User: The target is a cupin type-2 domain-containing protein from an unclassified Bosea.

Target sequence: MTGGDGIAETTSSARVTGRVDVTATPESENSGLAARMTFHPGARTDWHTYPAGQTLLVIEGLGRAQRGDGAIEPMQPGDAIWFEPGERRWFGASPEHSIALLVLAESGSDDDVVWLESVDDADYHAN

Starting minibinder: MSKKIKELKKIMKEAEKELKKVAKKYKKYVEKLKEFEKIKEKFEKVKNEKELELVIYQLPVIVQAVIRQSKELSEEEVNKFREILKELLELLR

In silico complex, binder last:
Amino acid sequence: MTGGDGIAETTSSARVTGRVDVTATPESENSGLAARMTFHPGARTDWHTYPAGQTLLVIEGLGRAQRGDGAIEPMQPGDAIWFEPGERRWFGASPEHSIALLVLAESGSDDDVVWLESVDDADYHAN
Amino acid sequence: MSKKIKELKKIMKEAEKELKKVAKKYKKYVEKLKEFEKIKEKFEKVKNEKELELVIYQLPVIVQAVIRQSKELSEEEVNKFREILKELLELLR
Repeated sequence: MTGGDGIAETTSSARVTGRVDVTATPESENSGLAARMTFHPGARTDWHTYPAGQTLLVIEGLGRAQRGDGAIEPMQPGDAIWFEPGERRWFGASPEHSIALLVLAESGSDDDVVWLESVDDADYHAN
Repeated sequence: MSKKIKELKKIMKEAEKELKKVAKKYKKYVEKLKEFEKIKEKFEKVKNEKELELVIYQLPVIVQAVIRQSKELSEEEVNKFREILKELLELLR
């Protein structure tokens, strides 16, 4: 018998631009939901919020993120990025490099992400 | 695979050691230690790379949770978990 953990397929669902590969881990009793996400170059999420807050851990690659009205923040291996409950954010790969992230949500949170507008190329490349 | 597993075992021993220390001080870390021990049991049963991937990503979750919820821990204690997290992320590359 295998370990019993689910493996998510490559997603091309609404709420991302570009290609994202996702592997979900099972929710633990007290740790919340985790997913490993690999964004291909130029790929990114739409703007969204999460009610319990969210942490990104950068495993490998180069990426970019943005919160609220702030500037785009670069992401590199070893970075830990925390988004407050309800804070608008998007994240993804850099234009030329993939990024692998571990995306963590706090336990006891609403299962639903609140999805907002897409991030078009002009906004994605903004400085 | 055997070098990665060896290094992972070393990191897990250090994480368990540090979790046990903080669990002696505060009840909330006892639950994190229990979660860690369940992951350790799953790891011991891993037979292939796919099963390893499913288990290995759960380790940073526990360590990051300790770091994030660490208001009662000293900066020195928190830094030990930060170093463990860095090692885990390096290994996951």

All structures and binding changes here are computed predictions, not laboratory measurements.

Judge the binder's p.Arg68Tyr variant: does predicted binding drop?

Model: Yes, it drops. Arg68, on binder helix 3, lies against target Trp82 and forms a salt bridge with target Glu106. With tyrosine, no reliable pose emerges, perhaps because the charge pairing is gone. The starting design remains the parent.

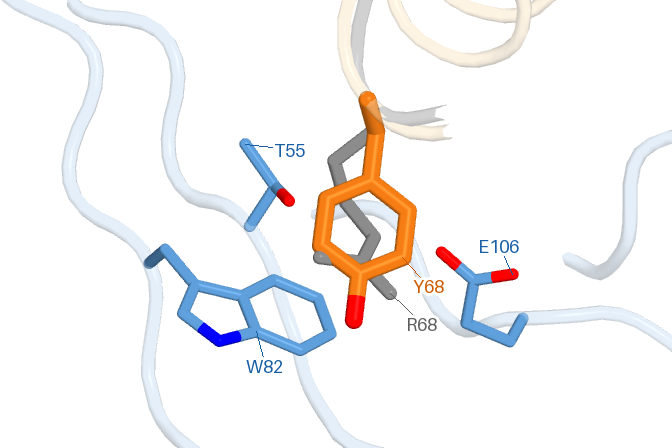
p.Arg68Tyr overlaid on the parent's pose, with the old side chain gray, the new one orange, and target Thr55, Trp82 and Glu106 blue. Here and below, any dashes link polar atoms that lie close in one sampled model; some don't hold up in repeat predictions, and the text doesn't count them.

User: After p.Gln64Trp, is the binder predicted to attach better?

Model: Yes, it attaches better in the model. On helix 3, the glutamine touches target Thr55, Leu57 and Leu104. In a shifted pose, tryptophan trades target Leu104 for Ala80 and adds a hydrogen bond to Thr55. Its broad ring plausibly suits this largely nonpolar patch. This becomes the parent.

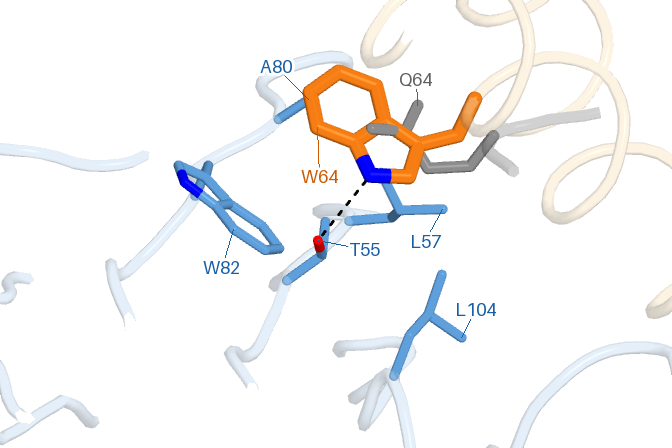
p.Gln64Trp with target Thr55, Leu57, Ala80 and Leu104.

User: If we make p.Arg93Tyr, do we lose predicted affinity?

Model: Yes, it falls sharply. The binder's terminal arginine hydrogen-bonds to the backbone of target Ile59, touches Pro77 and pairs with Glu60. Tyrosine cannot replace that salt bridge, which may be why the variant has no dependable placement.

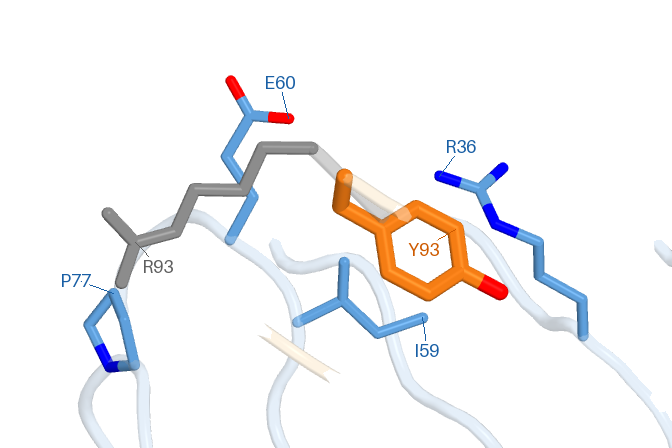
p.Arg93Tyr with target Ile59, Glu60 and Pro77.

User: Would p.Leu85Met with p.Arg93Pro tighten or loosen the modelled grip?

Model: Loosen it greatly, leaving the pose uncertain. In the parent, Leu85 on helix 4 rests against target Leu57. Proline removes the binder arginine's charge and hydrogen-bond donors, a plausible cause, but this trial cannot separate the substitutions.

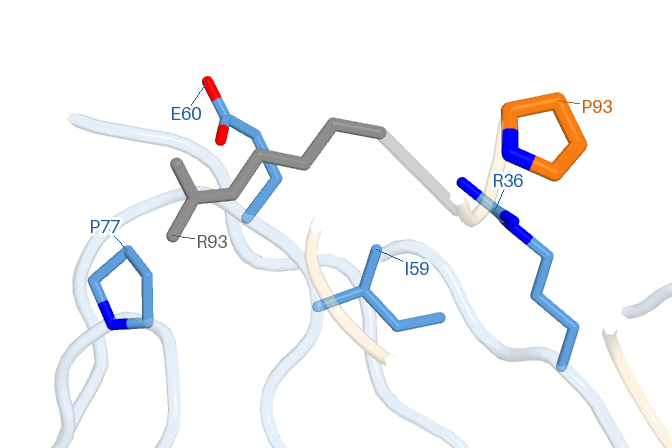
p.Arg93Pro overlaid on the parent's pose, with target Ile59, Glu60 and Pro77.

User: Judge p.Leu92Val: does computed binding drop?

Model: Yes, it drops. Leu92, on binder helix 4, touches target Ile59 and hydrogen-bonds through its backbone to target Arg36. Valine keeps only the Ile59 contact. Binder Leu85 also leaves target Leu57, and binder Arg93 loses its hydrogen bond, suggesting that the shorter side chain seats this helix less well.

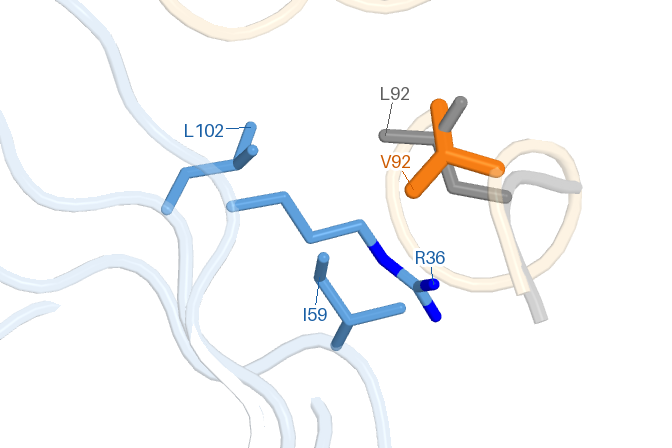
p.Leu92Val with target Arg36, Ile59 and Leu102.

User: Should we expect better attachment after p.Leu85Ala?

Model: No, it is predicted to attach less well. Alanine loses the leucine's contact with target Leu57, the pose moves, and binder Trp64 loses its hydrogen bond to target Thr55. The leucine's bulk may help position the binder.

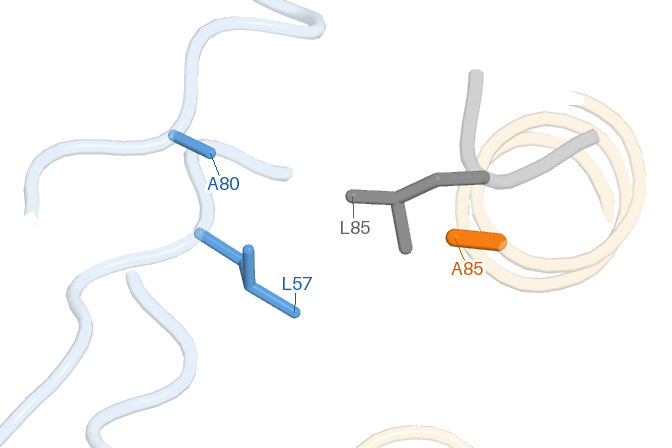
p.Leu85Ala with target Leu57 and Ala80.

User: If we make p.Val61Asn and p.Trp64Leu, do we lose predicted affinity?

Model: Yes, it falls. On helix 3, asparagine touches target Leu104 just as valine does. Leucine still meets target Thr55 and Leu57, but lacks tryptophan's hydrogen bond and Ala80 contact, and the binder shifts. Either the added polarity or the missing ring could be responsible.

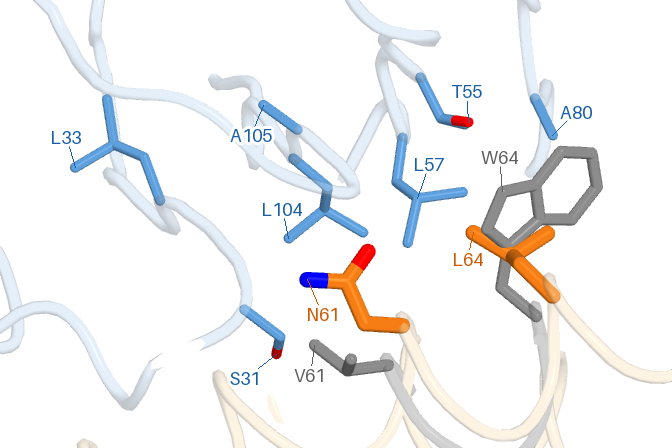
p.Val61Asn and p.Trp64Leu with target Thr55, Leu57, Ala80 and Leu104.

User: Would p.Leu92Glu tighten or loosen the predicted grip?

Model: Loosen it. Glutamate keeps the contact with target Ile59 and replaces the backbone hydrogen bond to target Arg36 with a salt bridge, while binder Leu89 loses target Gly78. The new pairing may not repay the cost of stripping water from a charge beside nonpolar residues.

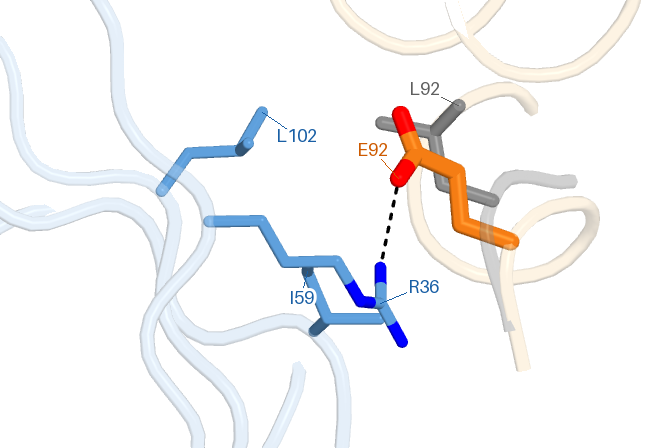
p.Leu92Glu with target Arg36, Ile59 and Leu102.

User: Judge p.Leu92Phe: does modelled binding drop?

Model: Yes, it drops. Phenylalanine only grazes target Arg36 and Ile59, both of which leucine engages. Since both side chains are hydrophobic, shape seems to matter here.

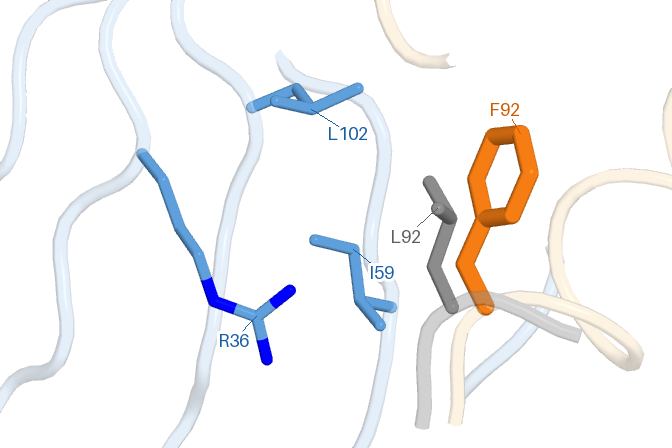
p.Leu92Phe with target Arg36, Ile59 and Leu102.

User: With p.Tyr57Leu and p.Leu92His, is predicted attachment better?

Model: No, it is weaker. Tyr57, on binder helix 3, touches target Thr25 and Leu102 and hydrogen-bonds to Arg36. In an altered pose, leucine spreads over target Thr23 to Thr25 and Ala34 to Arg36, without that bond. Histidine keeps binder Leu92's contacts and adds target Leu102. Touching more residues need not help, though neither substitution can be blamed alone.

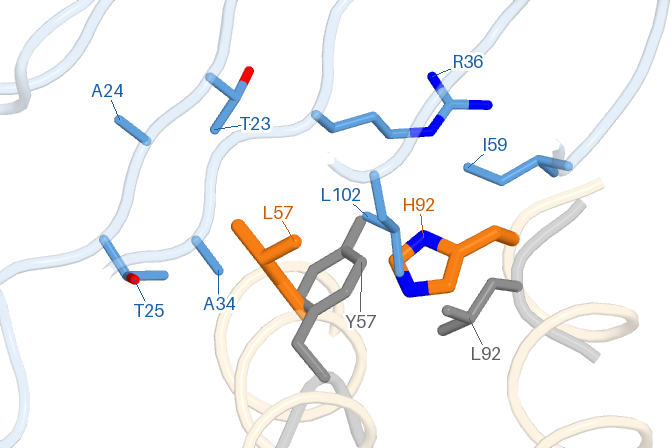
p.Tyr57Leu and p.Leu92His with target Thr25, Arg36, Ile59 and Leu102.

User: If we make p.Arg68Asp, do we lose computed affinity?

Model: Yes, it falls steeply, and no trustworthy pose remains. Aspartate probably puts a negative charge near target Glu106, arginine's former partner, and lacks the length to lie along target Trp82.

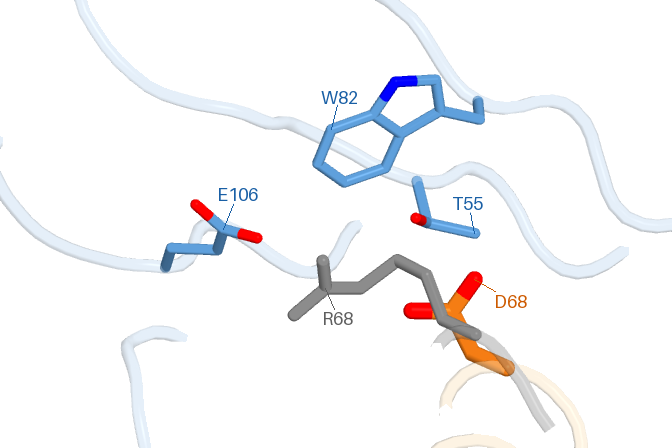
p.Arg68Asp with target Thr55, Trp82 and Glu106.

User: Would p.Leu89Arg tighten or loosen the expected grip?

Model: Loosen it severely. Leu89, on binder helix 4, nestles against target Leu57 and Gly78. The arginine variant cannot be placed with confidence, likely because a long, charged side chain fits this nonpolar spot poorly.

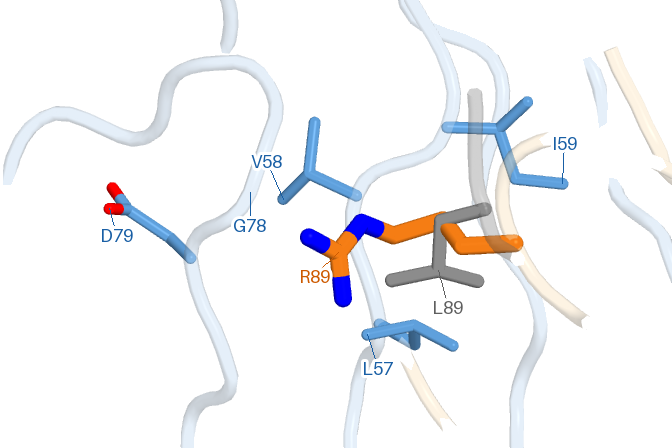
p.Leu89Arg with target Leu57, Ile59 and Gly78.

User: Judge p.Leu54Trp with p.Ala65Phe: does predicted binding drop?

Model: No, it climbs. Both sit on helix 3. Tryptophan keeps leucine's contact with target Pro26 and adds a hydrogen bond to the Glu27 backbone in the same loop. Binder Tyr57 now reaches target Pro26, and binder Gln58 hydrogen-bonds to target Ser28. Binder position 65 makes no consistent contact before or after, so the contacts point toward tryptophan, but its effect is not isolated. Both substitutions join Trp64 in the parent.

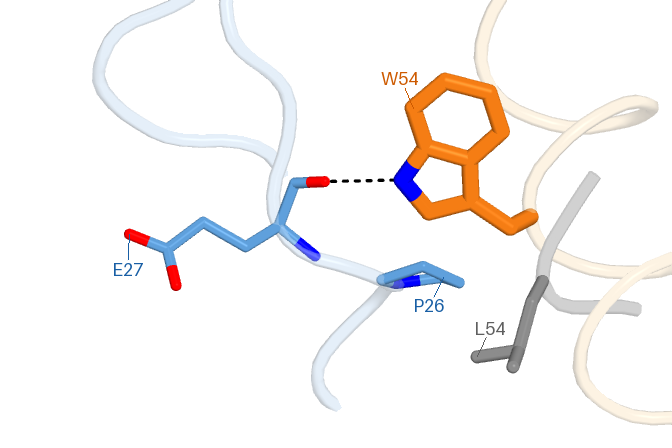
p.Leu54Trp with target Pro26 and Glu27.

User: After p.Tyr57Ile and p.Trp64Glu, does the modelled binder attach better?

Model: No, it is predicted to attach far less well. Isoleucine retains only target Leu102, losing Thr25, Pro26 and the Arg36 hydrogen bond. Glutamate still hydrogen-bonds to target Thr55, but trades Leu57, Ala80 and Trp82 for Leu104. The hydrogen bonds to target Glu27 and Ser28 also vanish, and a new salt bridge from binder Glu53 to target Arg36 does not compensate. Losing either aromatic ring could contribute.

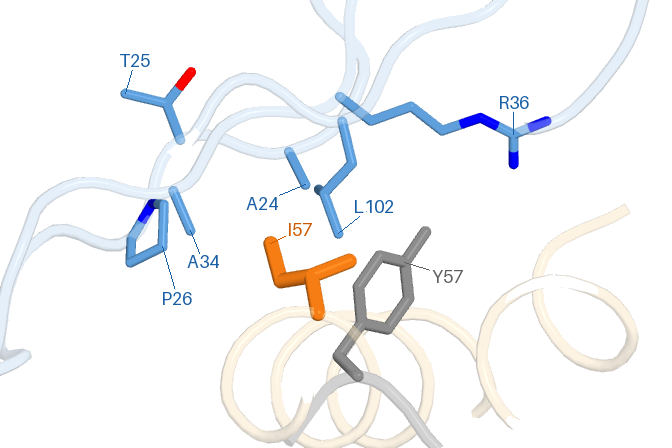
p.Tyr57Ile with target Thr25, Pro26, Arg36 and Leu102.

User: If we make p.Leu89Asp, do we lose predicted affinity?

Model: Yes, it falls heavily, with no convincing pose. As with arginine, a charge replaces the leucine facing target Leu57 and Gly78. That both signs fare badly suggests a need for nonpolar packing.

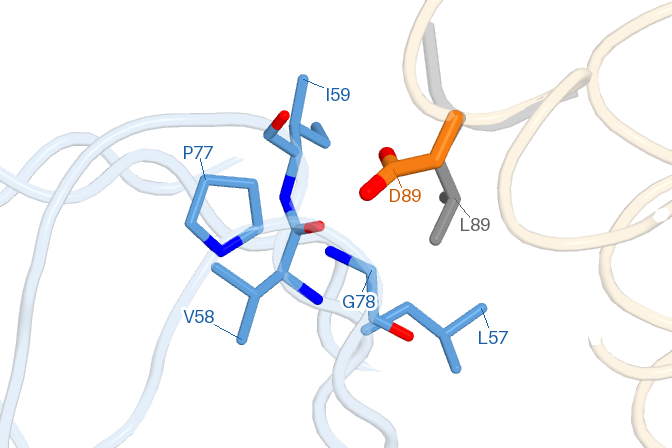
p.Leu89Asp overlaid on the parent's pose, with target Leu57, Ile59 and Gly78.

User: Would p.Val61Ile tighten or loosen the modelled grip?

Model: Tighten it. Both side chains touch target Leu104, so the contacts alone do not explain the gain, though isoleucine's extra carbon may fill the space better. This becomes the parent.

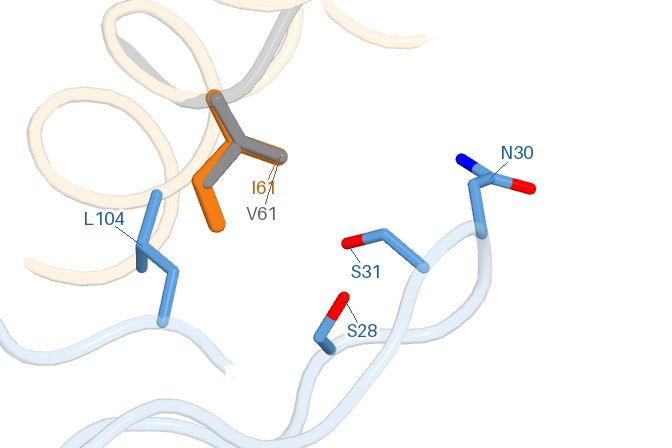
p.Val61Ile with target Ser28, Asn30, Ser31 and Leu104.

User: Which design is best overall?

Model: The one carrying p.Leu54Trp, p.Val61Ile, p.Gln64Trp and p.Ala65Phe. It is predicted to bind far better than the start, with a confidently modelled interface.

Final sequence: MSKKIKELKKIMKEAEKELKKVAKKYKKYVEKLKEFEKIKEKFEKVKNEKELEWVIYQLPIIVWFVIRQSKELSEEEVNKFREILKELLELLR

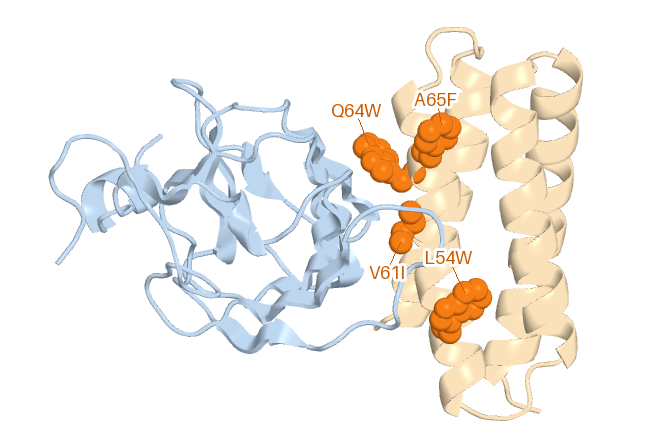
The final complex, with the target pale blue, the binder pale orange and the substituted side chains as orange spheres.

User: What does this target want from a binder?

Model: The predictions favor nonpolar packing across the target's strands, supported by specific polar contacts. On binder helix 3, that means Trp64 over target Thr55, Leu57 and Ala80, isoleucine at 61 against target Leu104, and tyrosine at 57 bonding to target Arg36. Binder Trp54, favored together with Phe65, engages the target loop at Pro26 and Glu27.

On helix 4, they favor leucines at 85, 89 and 92, covering target Leu57, Gly78 and Ile59. Arginines are preferred at binder positions 68 and 93, beside target Glu106 and Glu60 respectively.

They disfavor replacing those arginines, putting a charge at binder position 89, trimming 85 to alanine, or changing 92 to valine, phenylalanine or glutamate. Removing the rings at binder positions 57 and 64 also looks unfavorable, although those losses come from paired substitutions.